# Fitting a minibinder to mitochondrial thioredoxin-dependent peroxide reductase

This site on mitochondrial thioredoxin-dependent peroxide reductase poses a mixed chemical problem. Hydrophobic side chains, charged groups and backbone hydrogen-bonding partners lie close together, and a binder has to cover them without leaving polar atoms stranded away from water.

Target sequence: MAVLVGKQAPFFAGEKTFSAVLGDGQIVDNYSFQQATAGKYAVVFFYPLDFTFVCPSELIAFDHRLAEFKARNVEVIGVSIDSQFSHAAWRNTPVEKGGIGQVGYTLVADIQHELCKAFDVEADGGVAFRGSFLID

Starting minibinder: GARVVKTKNKEVKEMVRRVEKEAPNLEVYIEGEFSPVVVEILAELIKLGMELSKKFGIEYRLVAKRKN

Modelled complex:
């Protein structure tokens, strides 16, 4: 496990894009970290997989605190290796049925494991460790 | 959990000491000096990480990195 100290955060400068589900529920195929975080701080959090019993607590906790992050000019972005379609379905699943509800932040689809590898959070099973990166 | 804290900021050091006492499942990796605004954001992240660790027993990592 490595810390990205003293290095530029992966994919925050450049033209690389990802598929994602935005906070309003829109699926996009051209999400850019550079564009989304321009003039803002960023919190990028990783979680293993959609539709697990433990993951919803983390995503719901971020949504409960989203106003506090937004007040401080922070873009909150969640990442897992699931597709944007899985993310959308999870957002459309009620919390009492294991979903996360309509969370107000972006979920990025890291289907190719590019983000997990670049942030050095890919576990032996190919899913991401749980964790957050505060990017100044 | 693992702790790597390389900063001169006393407020950040105090937050990490609290994590060590109260949230054993929260790993913290902080290096560098941060503006007061960034320290406030870090405080919100630490609150969230402690909540996850304490209430749900979740192993969780927090990394603070400058965008440079």

The 68-residue binder meets the target mainly through its second helix and second strand. Each variant is compared with the working design, meaning the best one so far. All structures and outcomes here are computed predictions, not laboratory measurements.

## Y29D

Is the Y29D variant a poorer binder than the starting design? No, it is predicted to be equivalent. Y29, on the binder's first strand, rests against target M1 and V3, whereas aspartate finds no steady partner. Those tyrosine contacts appear dispensable, and the starting design stays.

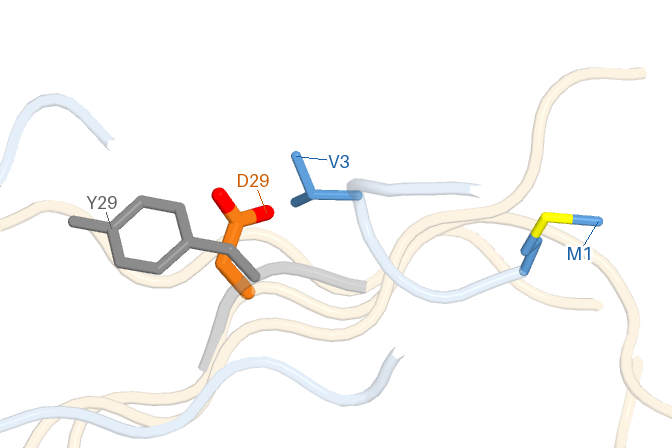
Y29D beside target M1 and V3, with the old side chain gray, the new one orange and target residues blue. Here and below, any dashes link polar atoms that lie close in one sampled model; the text follows the consensus of the predictions, so the two can differ.

## K65A

Would K65A be preferred for engaging the target? Yes, it is predicted to bind better. On the second strand, K65 touches target L4, K7 and Q8 and hydrogen-bonds to that loop's backbone. Alanine gives this up but keeps the backbone pairing with target L134 and D136.

Binder Y29 and V63 both gain contact with target V5, so removing the long side chain may let the loop settle against the binder. K65A enters the working design.

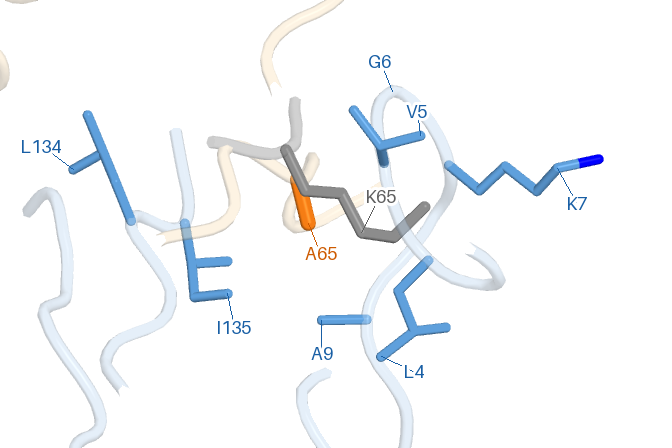
K65A among target L4, V5, K7 and L134.

## E51D+K67M

How does E51D+K67M compare with the working design? It is predicted to underperform and is dropped. In the helix, D51 preserves the salt bridge to target R65. In the binder's tail, M67 still touches target F12 and I135 but loses the hydrogen bonds to Q8, T37 and K40. That loss is a plausible cause, although the two substitutions cannot be separated here.

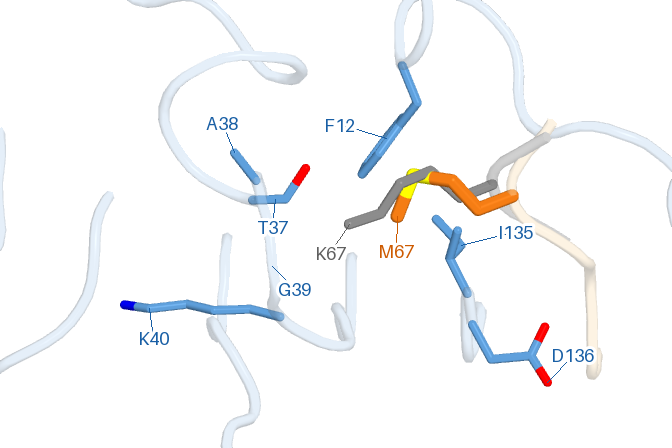
K67M near target F12, T37, K40 and I135.

## I41E

Would I41E hurt how the binder sticks? Yes, it is predicted to hurt badly. From the helix, I41 nestles among target Y41, F69, R72, V74 and L134. Glutamate forms a salt bridge with R72 but loses both aromatic neighbors. The ion pair probably cannot repay the cost of putting a charge in a largely hydrophobic pocket, and isoleucine stays.

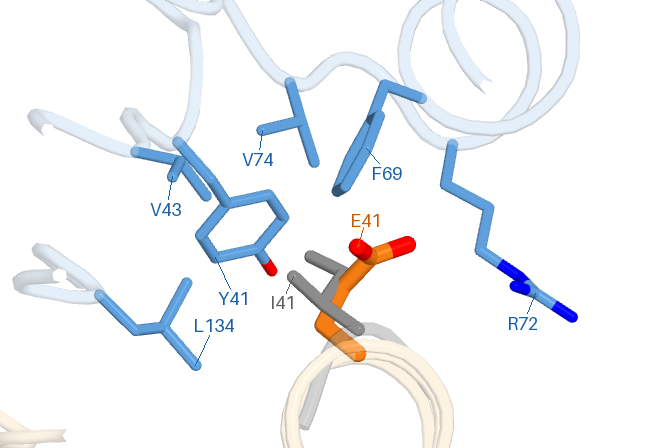
I41E surrounded by target Y41, F69, R72, V74 and L134.

## Y60H+K67D

Is Y60H+K67D a poorer binder than the working design? Yes, it is modelled as poorer, and neither change is kept. On the second strand, H60 retains tyrosine's hydrogen bonds to target E58 and S132 but no longer lies against E58 and R130. D67 loses all steady contact, and binder A65 loses its backbone bond to target D136. The end of the strand may be loosening, though either substitution could contribute.

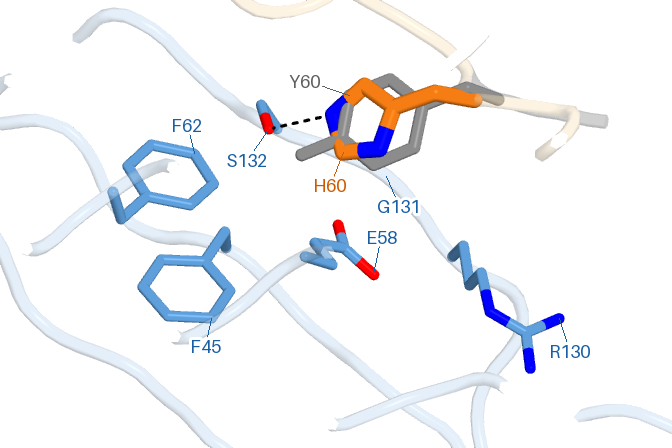
Y60H with target E58, R130, G131 and S132.

## K47E

Would K47E be preferred over the working design? No, neither is expected to bind better. Lysine and glutamate at this helix position both only graze target R65, which may be why reversing the charge matters so little. K47 remains.

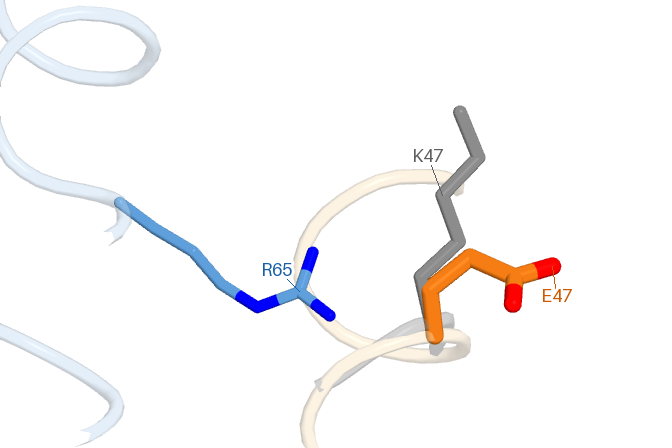
K47E next to target R65.

## V63H

How does V63H affect the binder? It is expected to fall short of the working design. V63, on the second strand, contacts target M1, V5 and F133. Histidine keeps the strand pairing and the F133 contact and hydrogen-bonds to the M1 backbone, but it loses V5. Binder R66 also loses its bond to target G6. A compact nonpolar side chain seems to suit this spot better, and valine is retained.

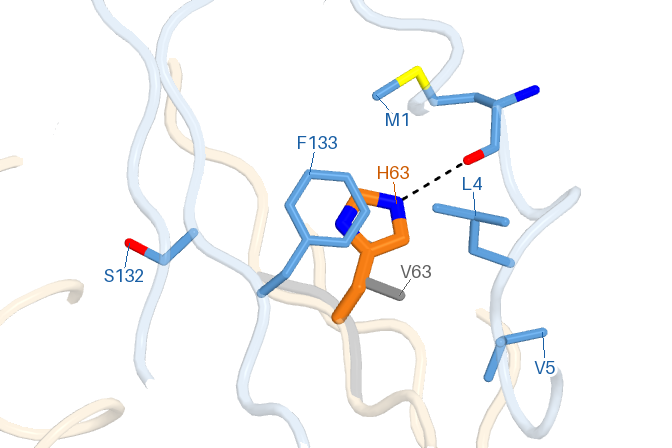
V63H among target M1, V5 and F133.

## L45V

Would L45V hurt binding? No real effect is predicted. L45 reaches from the helix to target V43, F62, F69 and L134, while the shorter valine reaches only F69. The contacts do not explain why this loss is tolerated. The working design keeps leucine.

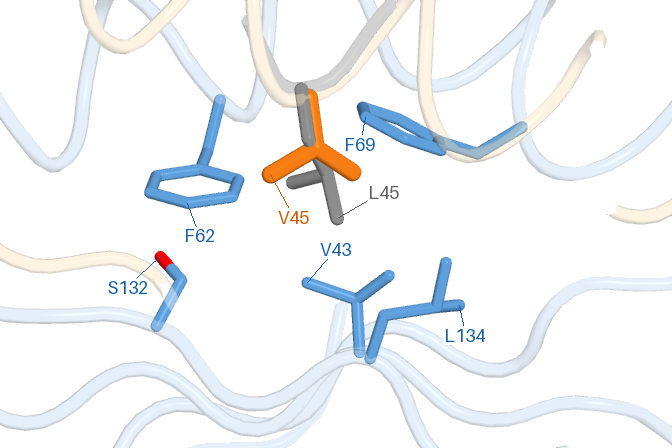
L45V facing target V43, F62, F69 and L134.

## I30L

Is the I30L variant a poorer binder? No, it is predicted to be a better one. This loop residue only brushes target V5, as either isoleucine or leucine, so the contacts offer no clear reason. I30L is carried forward alongside K65A.

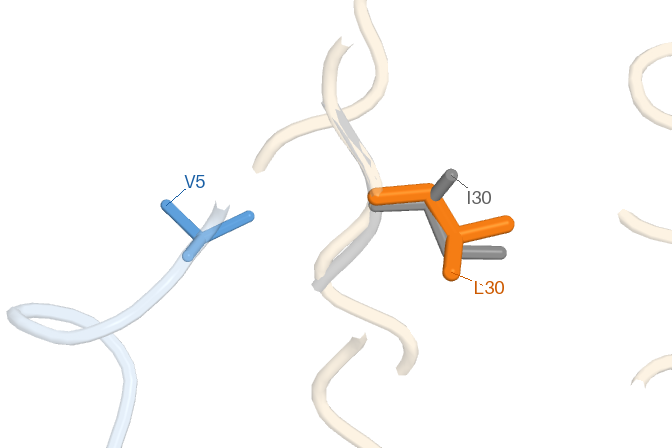
I30L beside target V5.

## L52K

Would L52K be preferred for engaging the target? No, the working design is predicted to bind far better and keeps its leucine. L52, in the helix, leans on target E58. Lysine forms no salt bridge with that glutamate and merely skims target V54 and S57.

At the other end of the helix, binder V37 and V38 lose target Y41, and binder E40 loses its salt bridge to target R72. This suggests that the substitution disturbs how the whole helix sits.

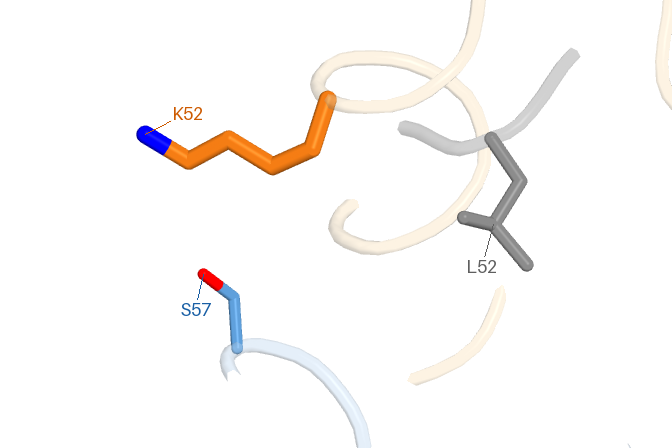
L52K near target S57, with the old binder laid onto the new pose.

## L48E+R61D

How does L48E+R61D measure up? It is predicted to underperform by a wide margin and is set aside. In the helix, E48 keeps leucine's contacts with target F62 and R65 and adds A61. On the strand, D61 still touches target M1 and pairs with R130 and S132.

So little changes that contacts alone do not explain the drop. Burying a carboxylate beside target F62 may be costly, but the charge reversal at binder position 61 could matter too.

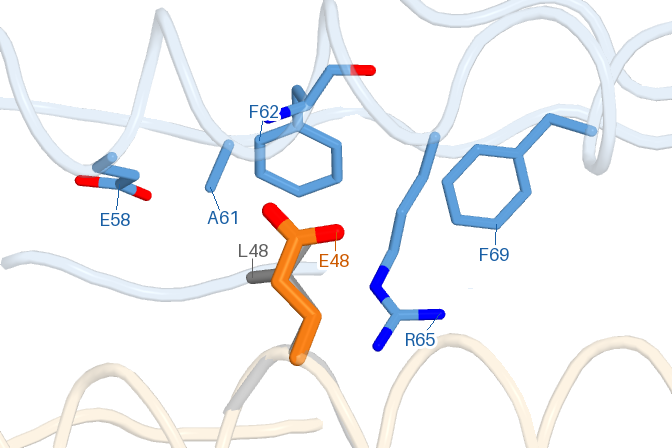
L48E against target A61, F62 and R65.

## G49L+A64K

Would G49L+A64K hurt how the binder sticks? No, it is actually predicted to help. G49, in the helix, has no steady target contact, while leucine lightly touches target F62 and S132. On the strand, K64 keeps alanine's backbone bond to target G6 and adds contact with L134 and a salt bridge to D136.

Binder I41 and L48 gain contact with target F69, although binder Y60 loses its hydrogen bond to target S132. The benefit could come from the ion pair, from fuller packing or from replacing a flexible glycine in a helix. Both substitutions join the working design.

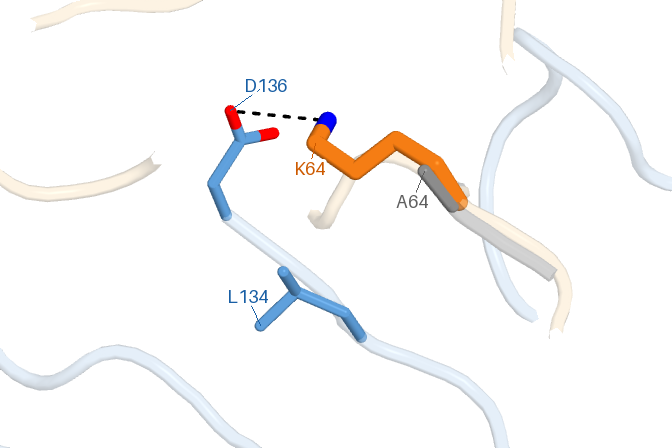
A64K alongside target L134 and D136.

## K67T

Is the K67T variant a poorer binder? Yes, it is computed to be poorer, so lysine stays. Threonine keeps contact with target Q8 and F12 but loses the hydrogen bonds to the backbone of T37 and K40. Methionine and aspartate lose these too, suggesting that this tail position benefits from lysine's long reach and terminal amine.

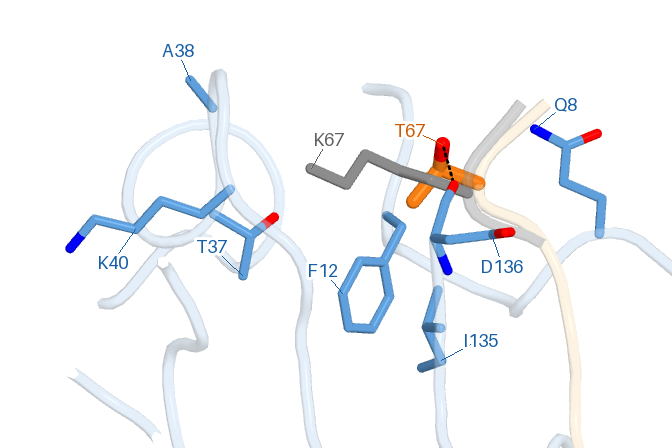
K67T with target Q8, F12, T37, K40 and D136.

## N68S

Would N68S be preferred over the working design? No, the prediction favors neither. The binder's terminal asparagine makes only glancing contact with target Q8 and D136, and serine just grazes Q8. The position appears to contribute little and is left unchanged.

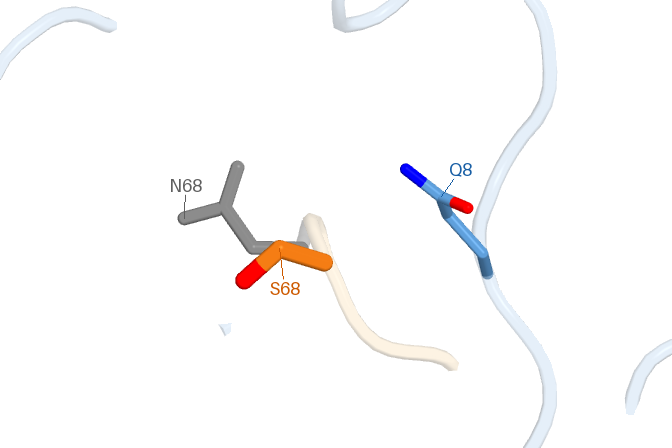
N68S near target Q8.

## Y60R

How does Y60R affect the binder? It is expected to match the working design and is not adopted. Arginine lies against target E58 and R130 as tyrosine does, and it replaces the hydrogen bond to E58 with a salt bridge. It also brings a positive charge close to R130, so attraction and repulsion may roughly cancel.

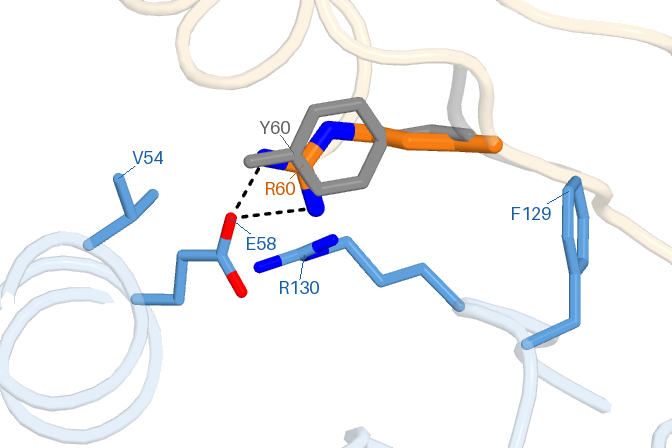
Y60R beside target E58 and R130.

## V38I+L48I

Would V38I+L48I hurt binding? No, it is predicted to make little difference. Both helix positions keep their partners: target Y41 and D136 for I38, and target F62, R65 and F69 for I48. These similar hydrophobic side chains seem to do the same job, and the working design stands.

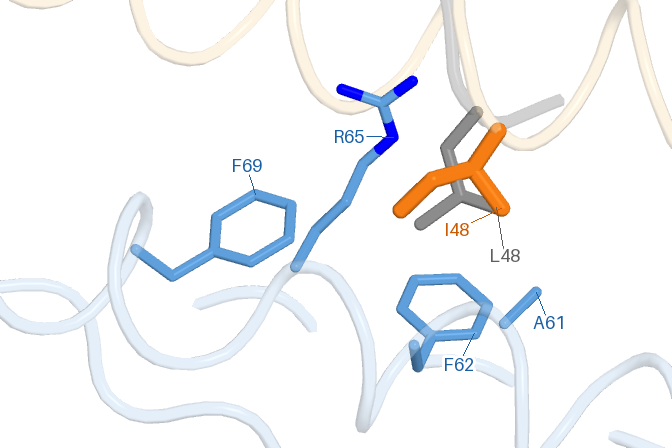
L48I facing target F62, R65 and F69.

## The best design: I30L+G49L+A64K+K65A

With these four substitutions, the best design is predicted to bind far better than the start, and its interface is modelled with confidence.

Final sequence: GARVVKTKNKEVKEMVRRVEKEAPNLEVYLEGEFSPVVVEILAELIKLLMELSKKFGIEYRLVKARKN

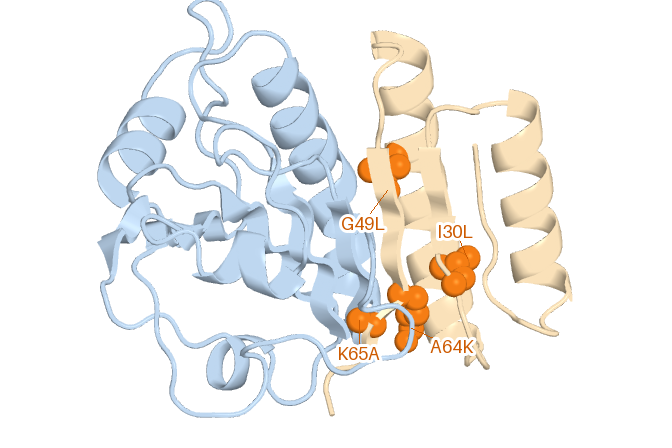
The whole final complex, with the target pale blue, the binder pale orange and side chains that differ from the start as orange spheres.

## What this target wants from a binder

The predictions favor a strand paired with the target's backbone from R130 to D136, next to a helix that covers target Y41, F62 and F69. Along the binder's strand and tail, they favor a compact nonpolar residue at 63, a small one at 65 and lysine at 67. Position 60 accepts tyrosine or arginine. Lysine at 64 and leucine at helix position 49 are supported as a pair, and leucine is preferred to isoleucine at loop position 30.

On the binder's helix, the predictions favor hydrophobic side chains at 41 and 52, and probably at 48, while 45 tolerates a smaller one. Binder positions 29, 47 and 68 are indifferent to the substitutions tried. The main thing to avoid is new charge on the helix's hydrophobic face, a feature shared by all the designs with the largest predicted losses, even where an opposite charge sits nearby on the target.